A cupin folds its β-strands around a pocket, and a binder at such a site faces a mixed chemical problem: nonpolar surfaces lie beside histidines and acidic side chains, so burying one kind of group risks stranding another. The target here was a bacterial cupin type-2 domain-containing protein, and the binder was a 71-residue minibinder.

Target sequence: MHITNSEQVTPIHSPHGEVVRELIGKAAGGGDQHSVAHITLPPGTTSLKHYHPVVEESYYILAGRGSLTLGAEKQTLAAGDAVAIPINVVHQIINDGPQPLTFIAVCAPPWTPDCSVFVD

Starting binder sequence: QSRIERVMDEIRRRLRETNAEPYAEGKMRLFRRYLREHLGVDADDDDADLSDAQYRRARRFFRKHMFALAF

The predicted pose of the binder on its target:
Amino acid sequence: MHITNSEQVTPIHSPHGEVVRELIGKAAGGGDQHSVAHITLPPGTTSLKHYHPVVEESYYILAGRGSLTLGAEKQTLAAGDAVAIPINVVHQIINDGPQPLTFIAVCAPPWTPDCSVFVD
Amino acid sequence: QSRIERVMDEIRRRLRETNAEPYAEGKMRLFRRYLREHLGVDADDDDADLSDAQYRRARRFFRKHMFALAF
Repeated sequence: MHITNSEQVTPIHSPHGEVVRELIGKAAGGGDQHSVAHITLPPGTTSLKHYHPVVEESYYILAGRGSLTLGAEKQTLAAGDAVAIPINVVHQIINDGPQPLTFIAVCAPPWTPDCSVFVD
Repeated sequence: QSRIERVMDEIRRRLRETNAEPYAEGKMRLFRRYLREHLGVDADDDDADLSDAQYRRARRFFRKHMFALAF
């Protein structure tokens, strides 16, 4: 049985303030067809706009509020919300609120650093 | 040591500093893709290197995108 506890994973810190703990996936193990990451955005954190040509993704919000841009749409997400992110659709999540935003990112196939294409 | 190798060594160093070493292969693929698609440079060619202009562009990409964790 492959069990990963988020409190036992060494976090990876992006220069943009994202705090990432891969729980299941290529690097963490336990997932050949998918990955699961625990992500925290501190207040005021903006992720970069990007899309995935191959990887289908979902976010599931655990705590806080996030503003998601998905293609031409924008929506505030709160705890308990799940959102599907289709391939080739540009997306960006930001935390413009006063509390930490914590969410799960599920990717199929597993997320890799090169699965993403940045847009400026 | 080529400019390509210098940038790759800097990427590896930064990944160690940020606990992101498990992503090293994926980050190298990302950088090689950038060189190929945006600069027309094949990093697997032993004779390949970067002009001054290409080196500035590669370093801008490096600083902005290489360490993003775009989920």

Structures and outcomes alike were computed rather than measured, with each mutation's effect inferred from a prediction of the complex. Every variant was made from, and compared with, the best design up to that point, called the parent sequence.

## Variant 1: Tyr23 and Phe71

Where the binder's Tyr23 was changed to Asp and Phe71 to Lys, predicted affinity fell steeply. In the parent sequence, the loop residue Tyr23 lay against the target's Ile12, Ala27, Trp111 and Pro113 and hydrogen-bonded to Glu22. The C-terminal Phe71 sat among the target's Val20, Ala37, Ile39, Ala105 and Trp111, its backbone hydrogen-bonded to His50, Tyr59 and His91. The variant could not be placed reliably on the target. Both mutations put charge into largely nonpolar surroundings, a plausible cause, but their effects could not be separated.

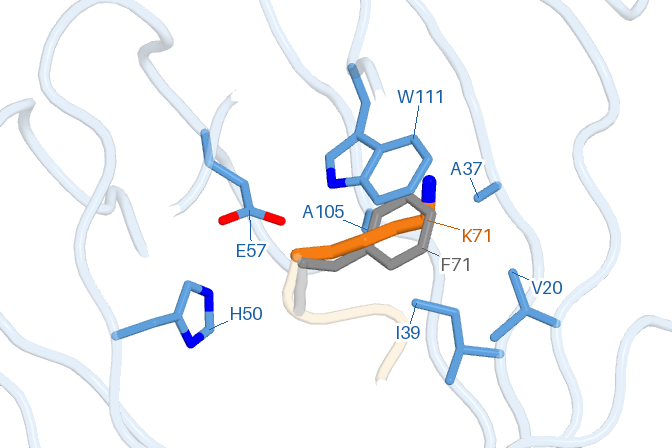
Phe71 to Lys near the target's Val20, Ala37, Ile39 and Trp111, with the old side chain gray, the new one orange and target residues blue. Each close-up shows one of several predicted models, with close polar atoms joined by dashes; the discussion ignores those that don't recur across predictions.

## Variant 2: Arg29 and Phe71

Arg29 to Trp, combined with Phe71 to Lys, probably brought a large loss in predicted affinity. Arg29, on the binder's second helix, had formed a salt bridge with the target's Asp114, which a neutral indole cannot do. Again no dependable binding geometry emerged. Suspicion fell on the recurring Lys71, although Trp29 may have contributed.

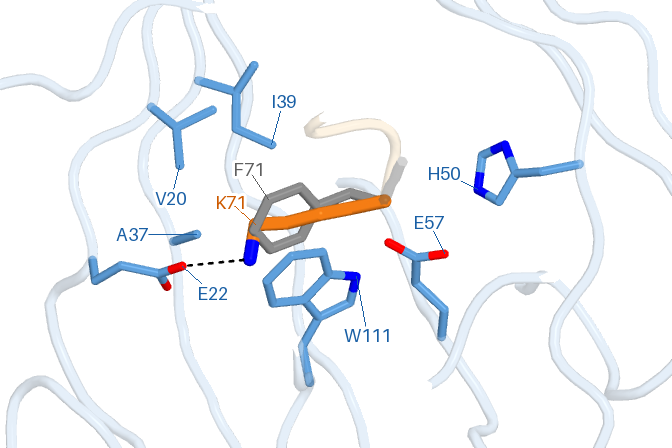
Phe71 to Lys, with the target's Val20, Glu22, Ile39 and Trp111.

## Variant 3: His65

The His65 to Tyr variant came out ahead of the parent sequence in the predictions. On the third helix, His65 had touched the target's Phe118 and hydrogen-bonded to Asp120. Tyrosine kept both interactions and also reached Leu48. Its larger ring apparently covered more nonpolar surface while still offering a polar group to the carboxylate. Tyr65 was carried forward.

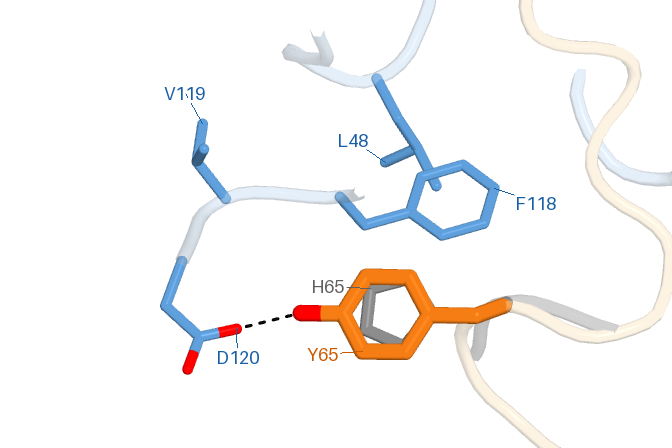
His65 to Tyr beside the target's Leu48, Phe118 and Asp120.

## Variant 4: Ala20

With Ala20 changed to Trp, modelled engagement with the target faded. Both side chains at this loop position touched the target's Ile12, so the indole found no new partner, and the binder's neighboring Asn19 lost contact with the target's Thr10. The extra bulk may have nudged the loop out of place.

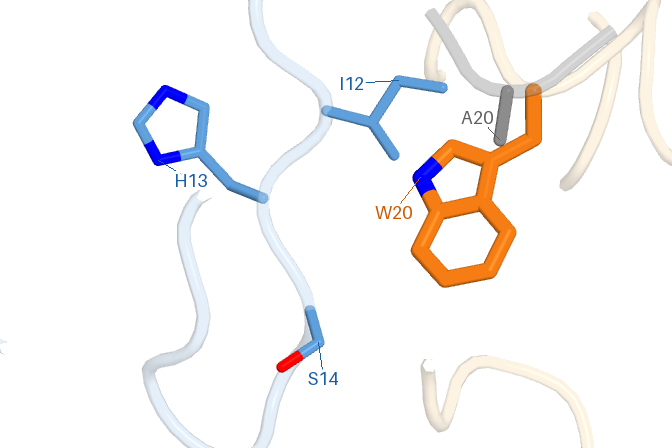
Ala20 to Trp near the target's Ile12, His13 and Ser14.

## Variant 5: Arg29 and Phe71

Where Arg29 became His and Phe71 became Lys, computed affinity dropped sharply. His29 exchanged the salt bridge to the target's Asp114 for a hydrogen bond. Lys71 occupied the pocket, kept the backbone hydrogen bonds and formed a salt bridge with the target's Glu22, but lost contact with Val20. A buried ion pair may not repay the cost of stripping water from its charges, nor replace an aromatic ring. The change at position 29 could also have mattered.

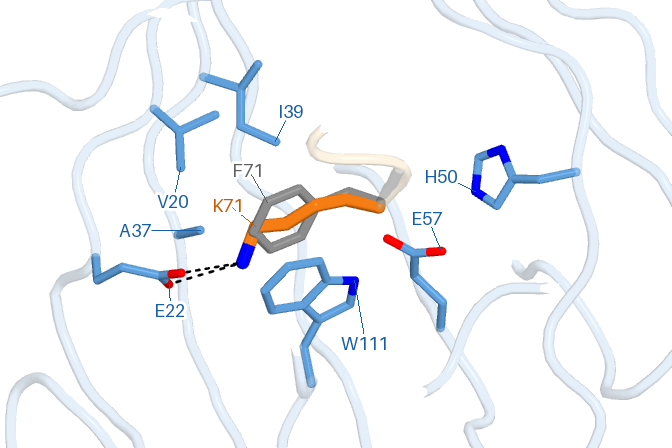
Phe71 to Lys among the target's Val20, Glu22, Ala37, Ile39 and Trp111.

## Variant 6: Thr18 and Leu69

Thr18 to Ile together with Leu69 to Ala gave a probable gain in predicted affinity. Thr18, on the first helix, had only grazed the target's Pro11, Ile12 and His13, whereas isoleucine settled against Ile12. In the binder's tail, Leu69 had touched the target's Ile12, Ser14 and Val20; alanine gave these up and met the target's Glu18. Ile18 may have taken over the covering of Ile12 while Ala69 eased crowding, but neither mutation was tested alone. Both were retained.

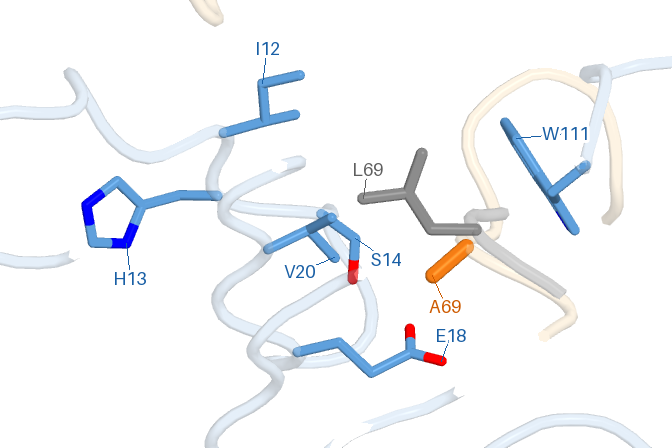
Leu69 to Ala, with the target's Ile12, Ser14, Glu18 and Val20.

## Variant 7: Ala20

The Ala20 to Gly variant was predicted to fall far behind the parent sequence. Glycine made no lasting contact with the target, and the interface rearranged. The binder's Ile18 left the target's Ile12, Asn19 moved from Thr10 to Ile12, and Tyr23 lost its hydrogen bond to Glu22. New hydrogen bonds from the binder's Lys27 and Phe67 did not compensate. Alanine's methyl group probably both touched Ile12 and restrained the loop, without tryptophan's bulk.

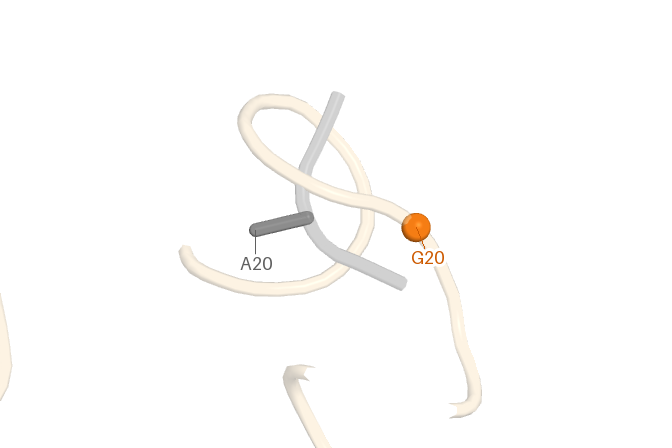
Ala20 to Gly, with the old binder laid onto the new pose and no target residue close enough to be drawn.

## Variant 8: Ile18 and Arg29

After Ile18 to Met and Arg29 to Val, modelled engagement weakened greatly. Methionine merely brushed the target from Ile12 to Pro15, and valine touched Asp114 without a salt bridge. The binder's Asn19 and Tyr23 also lost contact with the target's Thr10 and Ala27, respectively, although Tyr23 came to rest against Glu22. Looser nonpolar contact, the missing charge or both could have been responsible.

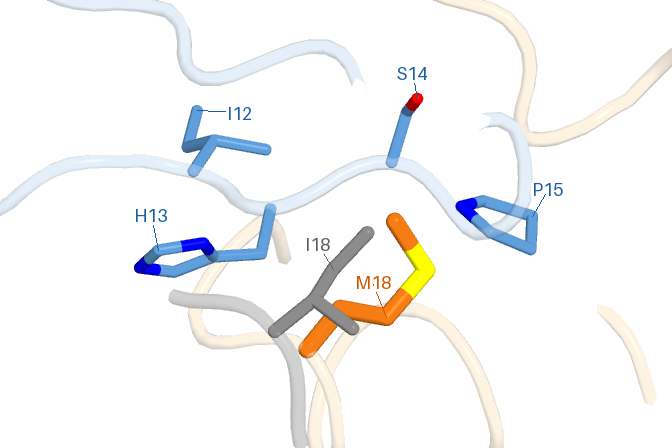
Ile18 to Met alongside the target's Ile12, His13, Ser14 and Pro15.

## Variant 9: Tyr23

Where Tyr23 became Phe, predicted affinity slipped. The ring kept its contacts with the target's Ile12, Ala27, Trp111 and Pro113, but now lay against Glu22 with no hydrogen bond. Because only the hydroxyl was removed, this comparison suggested that the carboxylate benefited from a polar partner.

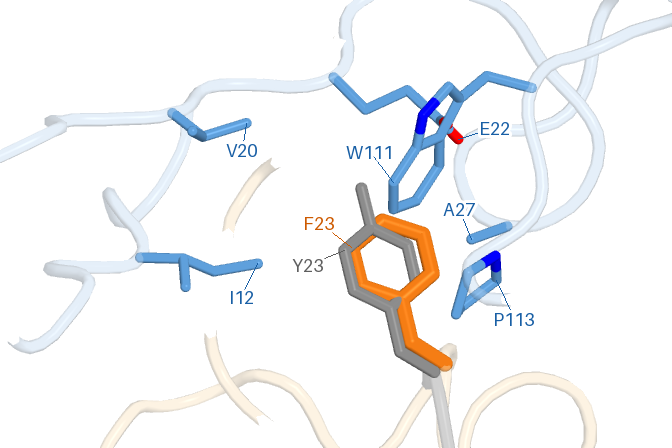
Tyr23 to Phe among the target's Ile12, Glu22, Ala27, Trp111 and Pro113.

## Variant 10: Ala70

Ala70 to Val meant a probable loss in computed affinity. The backbone of Ala70 had hydrogen-bonded to the target's His50, Trp111 and Ser116. Valine added contact with Leu48, but only the bond to Trp111 survived, and the binder's Ala69 parted from the target's Glu18. The branched side chain seemingly displaced a closely fitted backbone.

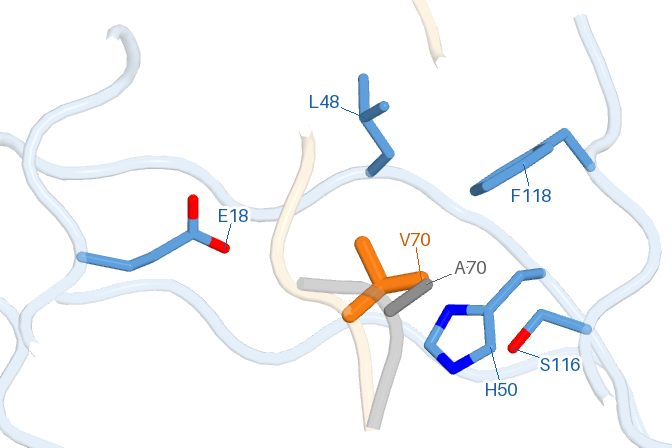
Ala70 to Val near the target's Leu48, His50, Ser116 and Phe118.

## Variant 11: Lys27

The Lys27 to Phe variant came out about level with the parent sequence in the predictions. Both residues lay against the target's Pro113 from the second helix. The binder's Asn19 gained a hydrogen bond to the backbone of the target's Pro11, and Tyr23 gained side-chain contact with Glu22, without evident benefit. Lys27 stayed in the parent sequence.

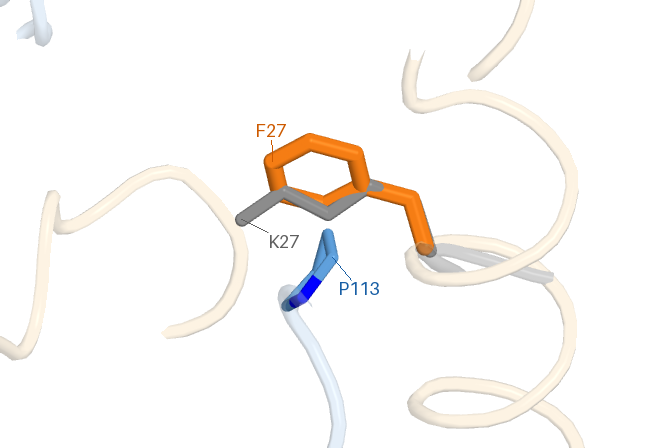
Lys27 to Phe beside the target's Pro113.

## Variant 12: Lys27

With Lys27 changed to Tyr, modelled engagement strengthened. Tyrosine also rested on the target's Pro113, and Tyr23 again drew against Glu22. Aromatic rings often stack well on proline, but that could not be the whole reason, since phenylalanine had brought no gain. No hydrogen bond to the target appeared for the new hydroxyl, so the contacts left the difference unexplained. Tyr27 joined the parent sequence.

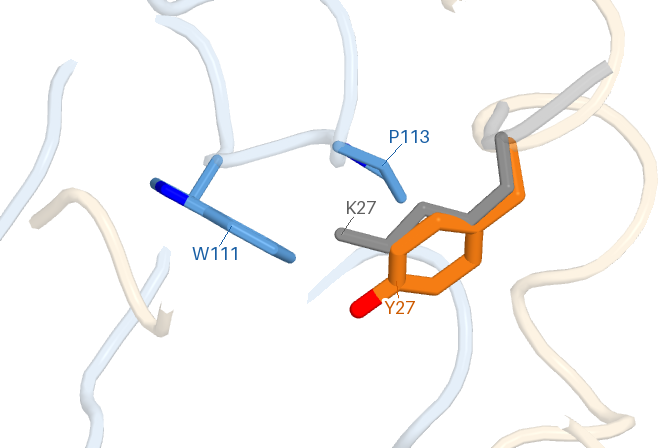
Lys27 to Tyr, with the target's Trp111 and Pro113.

## Variant 13: Lys64

Where Lys64 became Ser, predicted affinity was preserved. This third-helix residue had formed a salt bridge with the target's Asp120 in the starting design, but in the parent sequence it hydrogen-bonded to His16 through its backbone, as serine could equally do. The binder's Ala69 gained a backbone hydrogen bond to the target's Glu18, to little effect. The mutation was not kept.

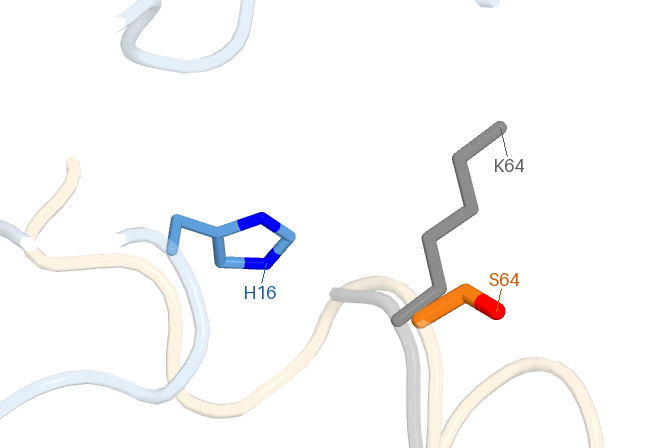
Lys64 to Ser near the target's His16.

## Variant 14: Phe71

Phe71 to Arg probably cost predicted affinity. Arginine kept contact with the target's Ile39, Ala105 and Trp111 and added a backbone hydrogen bond to His52, but lost Val20 and Ala37. The tail shifted too: Ala68 left the target's Leu48, Ala69 no longer lay against Glu18, and Ala70 traded its hydrogen bond with His50 for one with Glu18. As a single mutation, this supported the inference that the pocket suited an aromatic ring better than a flexible cation.

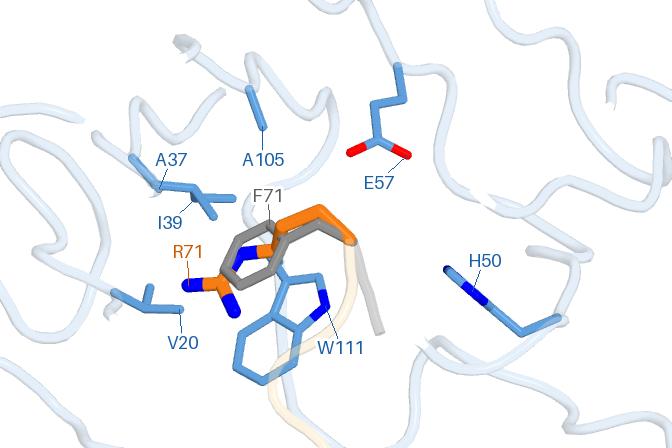
Phe71 to Arg among the target's Val20, Ala37, Ile39, Ala105 and Trp111.

## Variant 15: Leu30

The Leu30 to Phe variant was computed to trail the parent sequence. On the second helix, phenylalanine kept leucine's contact with the target's Asp114 and also reached Phe118. The contacts did not explain the loss, though the rigid ring may have fitted awkwardly.

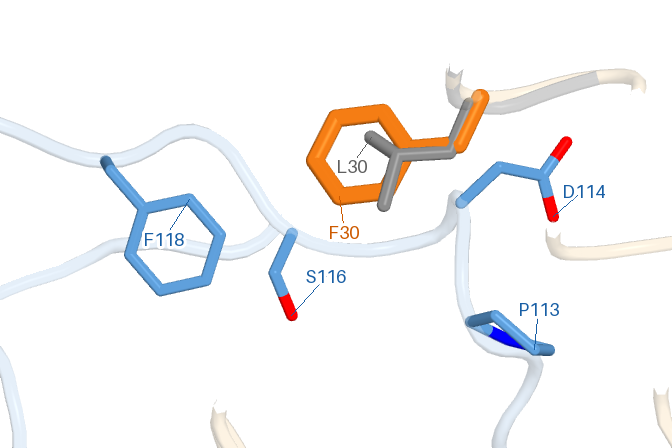
Leu30 to Phe near the target's Asp114 and Phe118.

## Variant 16: Phe67

With Phe67 changed to Leu, modelled engagement remained steady. Either tail residue covered the target's Pro15, suggesting that aromaticity was dispensable there. The binder's Phe61 gained contact with the target's Phe118, and Ala69 a backbone hydrogen bond to Glu18, with no clear advantage. Phe67 was retained.

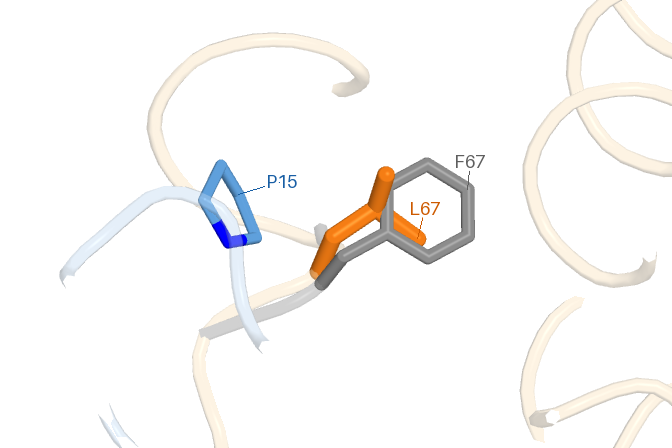
Phe67 to Leu beside the target's Pro15.

## What the target favored

The best design was variant 12, carrying Thr18 to Ile, Lys27 to Tyr, His65 to Tyr and Leu69 to Ala. It was predicted to bind far better than the starting design, with a confidently modelled interface.

Final binder sequence: QSRIERVMDEIRRRLREINAEPYAEGYMRLFRRYLREHLGVDADDDDADLSDAQYRRARRFFRKYMFAAAF

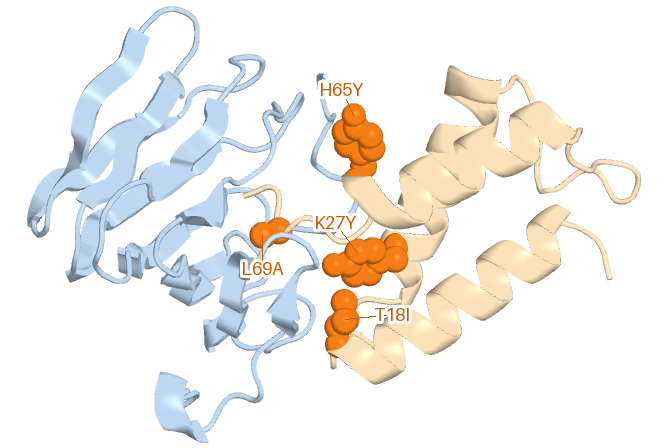
The final complex, with the target pale blue, the binder pale orange and the side chains that differ from the start as orange spheres.

The predictions favored a binder that filled the nonpolar pocket with Phe71 and kept a small Ala70 beside it, preserving the tail's backbone hydrogen bonds. They favored tyrosine at binder positions 23 and 65, where a ring covered nonpolar surface and a hydroxyl could meet the target's Glu22 or Asp120, and at position 27, against Pro113. Near the target's Ile12, Ala20 was preferred, and Ile18 and Ala69 were favored as a pair. Arg29 appeared worth keeping opposite Asp114, although it was never mutated alone. Positions 64 and 67 tolerated serine and leucine, respectively.

The predictions disfavored positive charge at position 71, loss of the Tyr23 hydroxyl, glycine at position 20, and the bulkier residues tried at positions 20, 30 and 70, even where these reached additional target surface.